Biochemist: The target is the probable 3-mercaptopyruvate sulfurtransferase Tum1 from Schizosaccharomyces pombe.

Target sequence: MFSVGKKISFILPIKGVLQKLKDNAQKTVLLDATWYLPTDTKNGKKEYLESRLPGAQYFDIDEAKDHKNPLPHMLPPADEFASYVGKLGIDRNTNVIIYDRKGFFSSPRVFWTFKVFGHEHVFLFPNAFNAWKTEGLELETGEPRTPKPVVYEGAKLNKDLVASFDDIVKVIESPDAAGVHIVDARAHERFLGNVPESRPGLASGHIPTSINIPFTETTAAGITAPKPEEDLEKVFSSHGLTDKSVPIITSCGSGVTASVLFAALKECGFKDVRVYDESWSGYGKRANEDSSLLATGP

Starting minibinder: DKYVRIRISGVDPELLRLFAEEVQRIAEKYGVKVEIYVDGDTIEITLRGLSEDTAEWLILELRFLAYELGIKVEVEFRKE

Structure prediction before any mutation:
């Protein structure tokens, strides 16, 4: 990719997307990662089957998960990830460009998943459908294209991108010595503990020592795109996140919106960012049974 | 003329402010006109000057934002 200064290295404008799609030297696969909340009347798979960016494959975050774990959206085992993406025609050398119909909501979760398993040629395409239409390009309808399956070799979980419950406990037991910021992407009222959780058995509140940056503070036009990098830096600095070498762990309800913060932080050059995959779905159960794990208020 | 109208009532003022601020940011990006009317604990936001495609995407984003903030919204889209 040709660029000048601080560039959009993994967040691509439409011209960058089109350039990669035209490049015959390296295969590019578009992924539709559209996912809606269970209470939504829309269904991402159904919408994908009706229309999509030309040649896009569907990445289903509810299928590409650890089916043996009762928590939602947990990362799959590495060999199951490899099998899943290989069936979509993706090998280690494939450029993967990920979009979602909301713009910048569920696609960062899939981006993070690829990074976790060591896939370096992965990119985000925010506001994809509007950008596609504005460029005068047509959507694909009818039967989706069938990819030729390939073997994905070398998928291995990168622990430097994933935080465990034990990692969280180490931070809250010795916050100054740990030197790690825990950042909660959930809505402010959930963080404060002012509203009940929608799932039974979860405490209302947040991880002690954590700060709240609702993920919508990092997005523009609702959730259609990330804010420009300059504005993202203002958001993070206003919350005390100025040293890009300090480790950060993002958390949310189930790991989806924590990945929006992951992508935004990485775009701003934060070097050590991990997602706490269990997020509140796992932590909130423990905090309900052990008040030393729970904080409320500012 | 096409418009999207959002009605919200019985919501914590801080959540309502955050929601309205995000709606205004969306409106600025797309050149959409925003009218906000407040009556007690009820707010009505009307977005005008948008295409049908933009309206569909806006409604999805508004419903998601409302869900994440824990608020109930009534959303409608009209063509005149």
């Amino acid at each position: 990719m040709f660029s000048v200064g601080k560039k959009i290295s993994f967040i691509l404008p439409i011209k960058g997307v089109l350039q990669k799609l035209k490049d015959n030297a390296q295969k590019t696969v578009l992924l539709d990662a559209t996912w809606y909340l269970p209470t939504d009347t829309k269904n991402g798979k159904k919408e994908y089957l009706e229309s999509r960016l030309p040649g896009a494959q569907y990445f289903d975050i509810d299928e590409a998960k650890d089916h043996k774990n009762p928590l939602p959206h947990m990362l799959p085992p590495a060999d199951e990830f490899a099998s899943y993406v290989g069936k979509l025609g993706i090998d280690r050398n494939t450029n993967v460009i990920i979009y979602d119909r909301k713009g910048f909501f569920s696609s960062p979760r899939v981006f993070w998943t690829f990074k976790v398993f060591g896939h370096e040629h992965v990119f985000l395409f925010p506001n994809a459908f509007n950008a596609w239409k504005t460029e005068g390009l047509e959507l694909e309808t009818g039967e989706p294209r069938t990819p030729k399956p390939v073997v994905y070799e070398g998928a291995k979980l990168n622990k430097d991108l994933v935080a465990s419950f034990d990692d969280i406990v180490k931070v809250i037991e010795s916050p100054d010595a740990a030197g790690v910021h825990i950042v909660d992407a959930r809505a402010h009222e959930r963080f404060l503990g002012n509203v009940p959780e929608s799932r039974p058995g979860l405490a209302s509140g947040h991880i002690p020592t954590s700060i709240n940056i609702p993920f919508t503070e990092t997005t523009a036009a609702g959730i259609t795109a990330p804010k420009p990098e300059e504005d993202l830096e203002k958001v993070f600095s206003s919350h005390g996140l100025t040293d890009k070498s300090v480790p950060i762990i993002t958390s949310c309800g189930s790991g989806v919106t924590a990945s929006v913060l992951f992508a935004a932080l990485k775009e701003c050059g934060f070097k050590d960012v991990r997602v706490y995959d269990e997020s509140w779905s796992g932590y909130g159960k423990r905090a309900n049974e052990d008040s030393s794990l729970l904080a409320t208020g500012p | 003329d096409k418009y999207v109208r959002i009605r919200i009532s019985g919501v914590d003022p801080e959540l309502l402010r955050l929601f309205a601020e995000e709606v205004q940011r969306i409106a600025e990006k797309y050149g959409v006109k925003v009218e906000i009317y407040v009556d007690g604990d009820t707010i009505e936001i009307t977005l005008r000057g948008l295409s049908e495609d933009t309206a569909e995407w806006l409604i999805l984003e508004l419903r998601f934002l409302a869900y994440e903030l824990g608020i109930k919204v009534e959303v409608e889209f009209r063509k005149e």

Structural biologist: Every structure and binding outcome here is computed, not measured.

Biochemist: Does the binder mutant L18K+E22F gain or lose affinity compared with the start?

Structural biologist: Neither; predicted binding stays equally poor. Both edits lie in helix 1, and neither design docks convincingly. The start remains the running best.

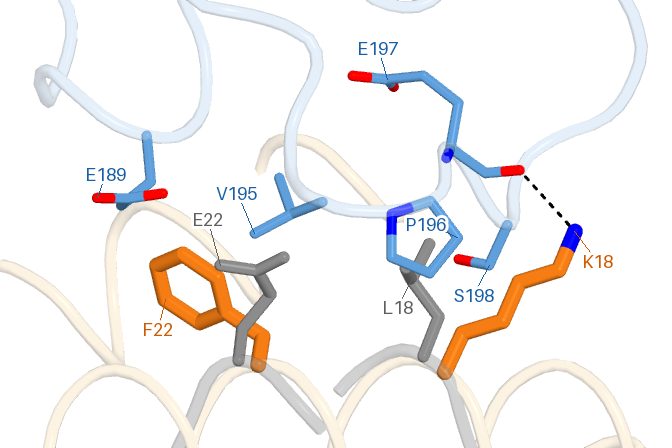
L18K+E22F near target E189 and V195, with the old binder overlaid on the new pose, old side chains gray, new ones orange and target residues blue. In every panel, a dashed line is a polar contact in that particular model; the discussion ignores those that don't recur across predictions.

Biochemist: Does L18K+F64W reduce affinity?

Structural biologist: No, it is predicted to be just as poor. With a larger ring at 64, in helix 2, there is still no reliable pose.

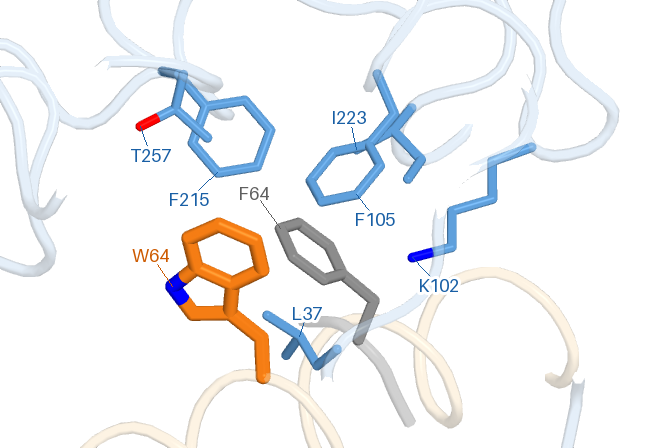
F64W beside target L37, F105 and F215.

Biochemist: Could L18K+L60W weaken the interaction?

Structural biologist: Unlikely; predicted binding stays similarly poor. This puts tryptophan one turn earlier on helix 2, and the binder's placement remains uncertain.

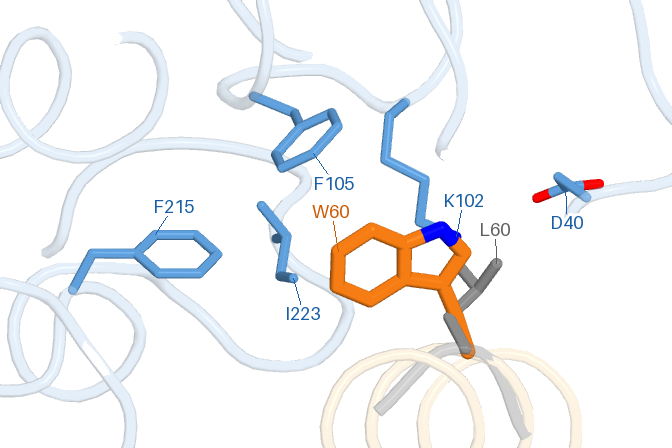
L60W near target K102, F105 and I223, with the binders overlaid.

Biochemist: Does L18K+W57F gain or lose affinity?

Structural biologist: Neither, by prediction. The mutant has a smaller ring at 57 in helix 2, but no trustworthy contacts to interpret.

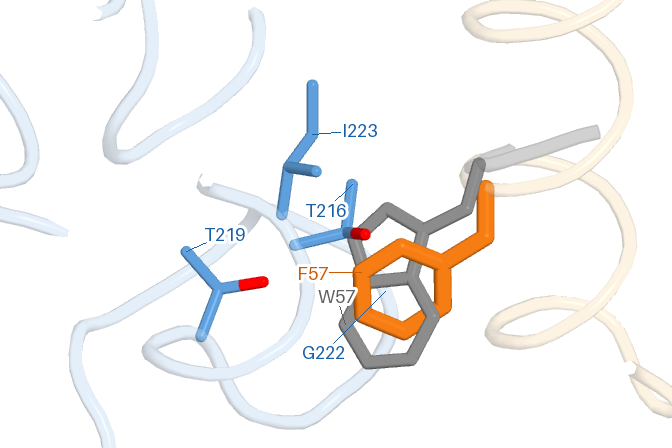
W57F near target T216, G222 and I223, with the binders overlaid.

Biochemist: Does L18R+E22M reduce affinity?

Structural biologist: No, modelled binding is unchanged. Helix 1 gains a positive charge and loses a negative one without settling on a site, so the start stays.

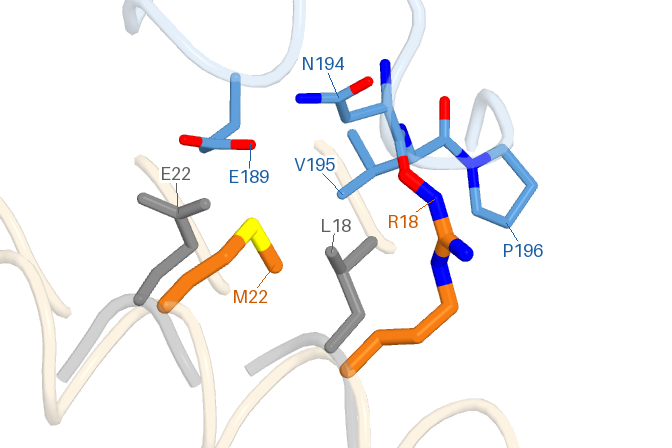
L18R+E22M near target E189, N194 and V195, with the binders overlaid.

Biochemist: Could L18K+L60F weaken the interaction?

Structural biologist: Unlikely; it is predicted to strengthen it. A defined pose appears, where K18 forms a salt bridge with target E189 and F60 nestles against target Y36, K102, F105 and I223. L18K+L60W differs only at 60, so this largely hydrophobic patch seems to suit a phenyl ring, with tryptophan perhaps too bulky. Both edits carry forward.

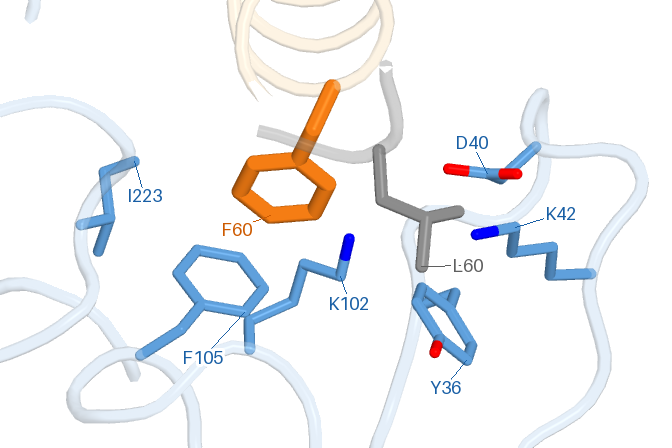
L60F among target Y36, K102, F105 and I223.

Biochemist: Does K18Y+E22L+F60L gain or lose affinity against that running best?

Structural biologist: It loses predicted affinity, and the pose becomes unreliable. Replacing E22 removes a negative charge close to target E189, but giving up the K18 salt bridge and the F60 ring probably outweighs any relief.

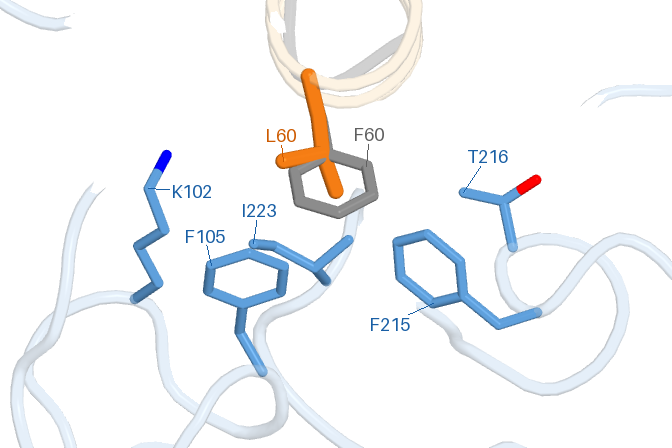
F60L near target K102, F105 and I223, with the binders overlaid.

Biochemist: Does E61Y+F64W+V75I reduce affinity?

Structural biologist: No, it raises predicted affinity greatly. In helix 2, E61 only grazes target G222 and I223, whereas Y61 rests on target T216. W64 keeps the old ring's contacts with target L37, F105 and F215, trading T257 for A187 and T216. Position 75, in strand 4, has no lasting contact either way.

Broader aromatic packing plausibly explains the gain, even though binder F60 loses target K102 and binder L69 loses target V195. All three edits are kept.

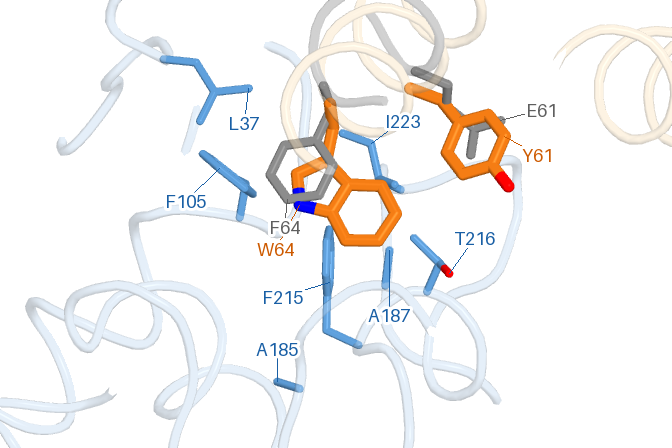
E61Y+F64W beside target L37, F105, A187, F215 and T216.

Biochemist: Could Y61E+I75V weaken the interaction?

Structural biologist: Yes, it is expected to weaken it sharply. The tyrosine on target T216 goes, and so does the reliable pose. This mutant is simply the previous running best plus F64W, so W64 alone is no improvement. It apparently needs Y61, I75 or both.

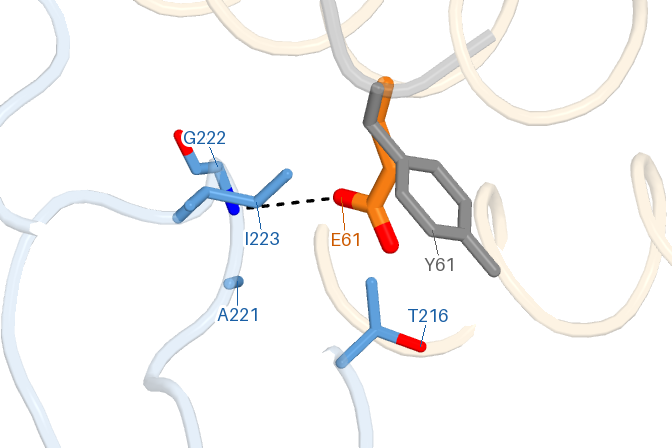
Y61E near target T216, G222 and I223.

Biochemist: Does F60M+Y61E+I75V gain or lose affinity?

Structural biologist: It loses a great deal in the prediction. Flexible methionine replaces the ring lying against target Y36, F105 and I223, and docking is uncertain. The other two edits already have that effect, so methionine's share is unclear.

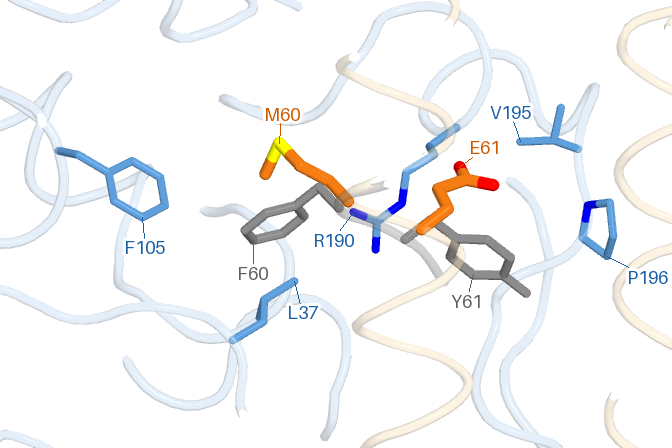
F60M+Y61E with target L37, F105 and R190, with the binders overlaid.

Biochemist: Does D12N+K29E+L69M reduce affinity?

Structural biologist: No, computed affinity rises. N12, in a loop, now brushes target N194, while position 29 in helix 1 stays out of contact. M69, in helix 2, leans on target E189 as leucine does. Binder L15 also picks up target E189, and F60 regains target K102. These small adjustments single out no one edit, and all three carry forward.

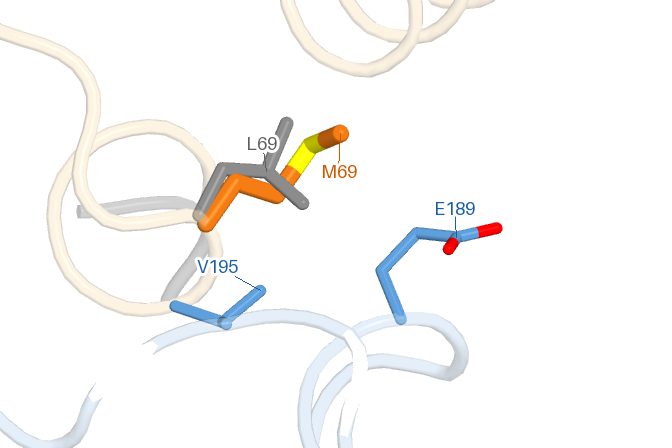
L69M beside target E189 and V195.

Biochemist: Could E14K+Q24I+E44T weaken the interaction?

Structural biologist: Unlikely; it is predicted to stay similar. Positions 14 and 24 in helix 1 and 44 in strand 3 make no stable contact before or after. Binder W57 swaps packing on target T224 for a hydrogen bond to the target's G222 backbone, while binder Y30 and F60 lose target A221 and Y36, respectively. The running best stands.

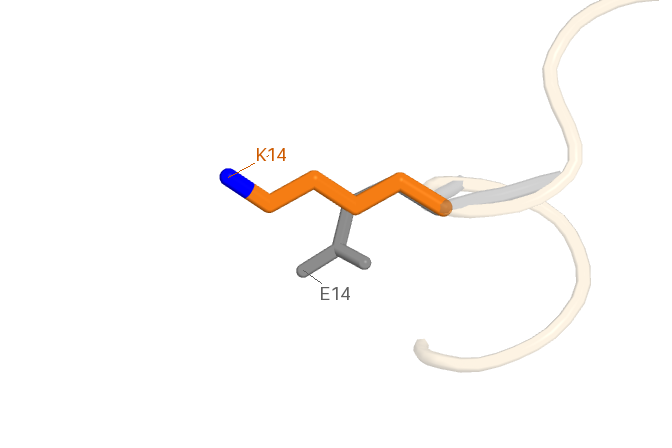
E14K, with no target residue close enough to draw.

Biochemist: Does T46V+D53Y gain or lose affinity?

Structural biologist: Neither; predicted affinity is roughly conserved. In helix 2, D53 scarcely reaches target N130, while the longer Y53 lies against target N127 and N130 and hydrogen-bonds to N127. Binder R63 gains a salt bridge with target D40, and position 46, in strand 3, stays off the interface. The added contacts bring no clear benefit, and neither edit is kept.

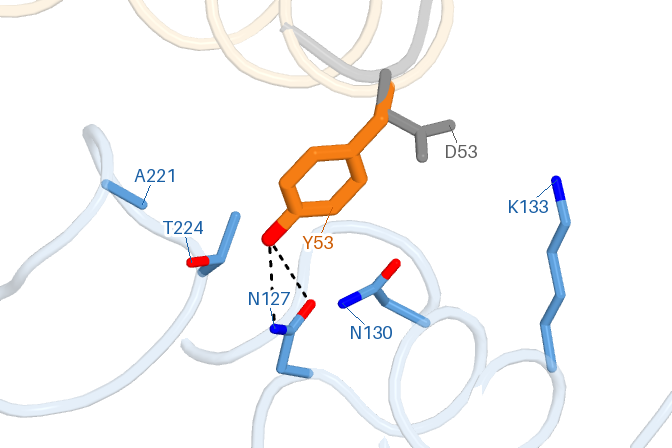
D53Y near target N127, N130 and K133.

Biochemist: Does D41G+E44T+D53Y reduce affinity?

Structural biologist: No, modelled affinity stays about level. Y53 again hydrogen-bonds to target N127 and rests on N130, and the R63 salt bridge reappears, but binder Y30 loses target A221. Neither loop position 41 nor strand position 44 engages the target. The running best is unchanged.

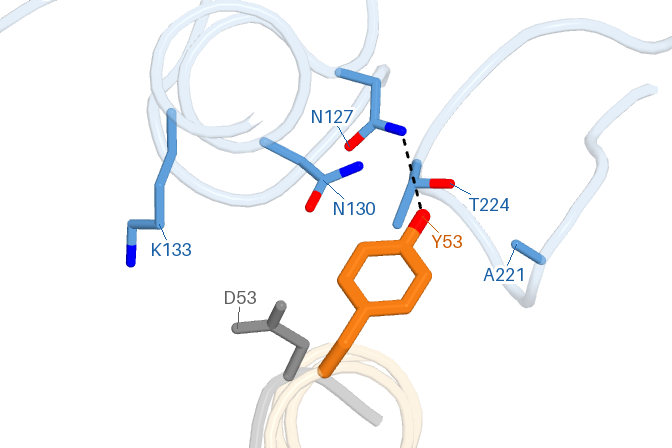
D53Y with target N127, N130 and A221.

Biochemist: Could V32I+D53Y weaken the interaction?

Structural biologist: Unlikely; it is predicted to strengthen it slightly. Y53 makes its hydrogen bond and packs against target N127 and N130, while loop position 32 has no steady contact with either side chain. Since the other D53Y mutants are neutral, the contacts do not explain this small edge. Both edits carry forward.

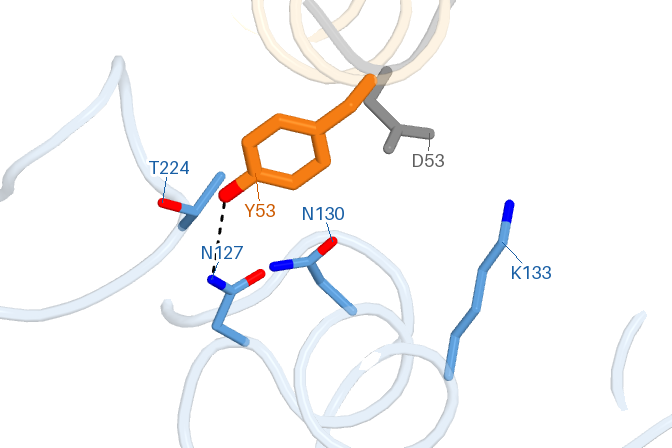
D53Y beside target N127, N130 and T224.

Biochemist: Does R63M+G70Y gain or lose affinity?

Structural biologist: It loses predicted affinity heavily. R63, in helix 2, skims target L37, T39 and D40, whereas M63 presses on D40. In the loop, G70 lightly touches target V195, whereas Y70 sits against target P196 and S198. Binder M69 gains packing on target E189, and Y53 loses its packing on target N127.

A nonpolar side chain may suit the target's aspartate less than arginine does, or the loop may need glycine's flexibility. Both edits are dropped.

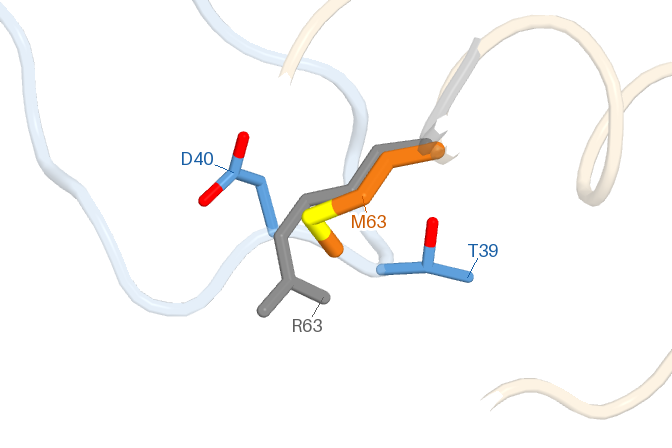
R63M beside target T39 and D40.

Biochemist: Does Y53T+F60Y reduce affinity?

Structural biologist: Yes, it reduces predicted affinity. The short T53 loses target N127 and hardly reaches N130. Y60 keeps target Y36, F105 and I223 but loses K102, which forms a salt bridge with binder E56. Binder Y61 gains target G222, and W57 loses target T224. The added hydroxyl at 60 may fit the hydrophobic patch poorly, though the loss at 53 could also contribute.

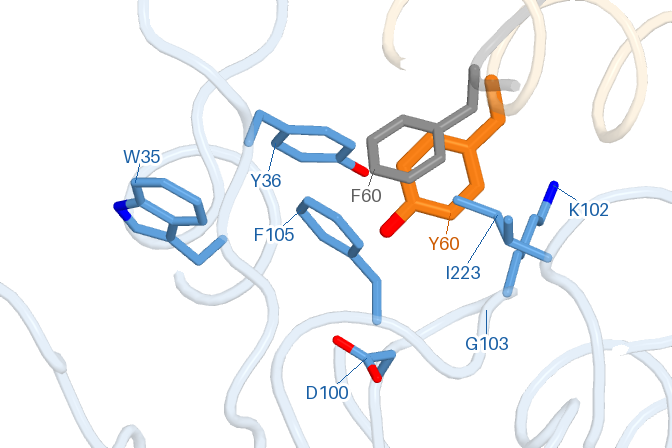
F60Y among target Y36, K102, F105 and I223.

Biochemist: Which design is best overall?

Structural biologist: The one carrying D12N+L18K+K29E+V32I+D53Y+L60F+E61Y+F64W+L69M+V75I. It has a confidently modelled interface and is predicted to bind far better than the start.

Final sequence: DKYVRIRISGVNPELLRKFAEEVQRIAEEYGIKVEIYVDGDTIEITLRGLSEYTAEWLIFYLRWLAYEMGIKVEIEFRKE

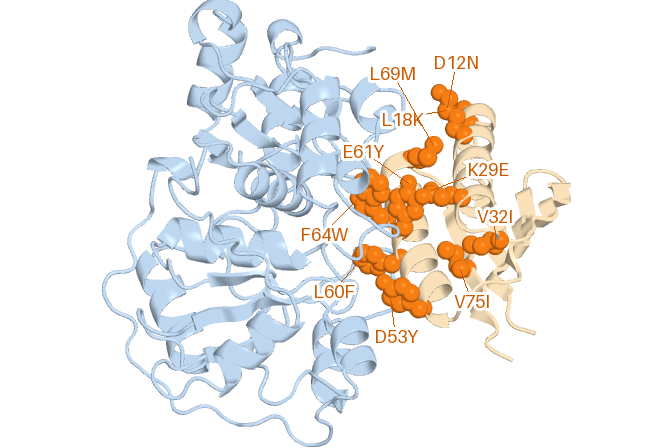
The final complex, with the target pale blue, the binder pale orange and side chains that differ from the start as orange spheres.

Biochemist: What does this target want from a binder?

Structural biologist: The predictions favor an aromatic face on helix 2. That means phenylalanine at 60 against target Y36, F105 and I223, and tryptophan at 64 against target L37, F105 and F215, accompanied by binder I75 and by Y61 on target T216. Binder W57 covers target A221, G222 and T224, Y67 meets target L37 and T39, and Y53 reaches target N127 for a small benefit at most.

They also favor complementary charges alongside, with binder K18 pairing with target E189 and binder E68 with target R190, and the nonpolar L15 resting on target E189 and V195.

They disfavor tryptophan at 60, and W64 combined with E61 and V75. Mutants with leucine, methionine or tyrosine at 60 also fare worse, as does R63M+G70Y, though those warnings come from combined edits.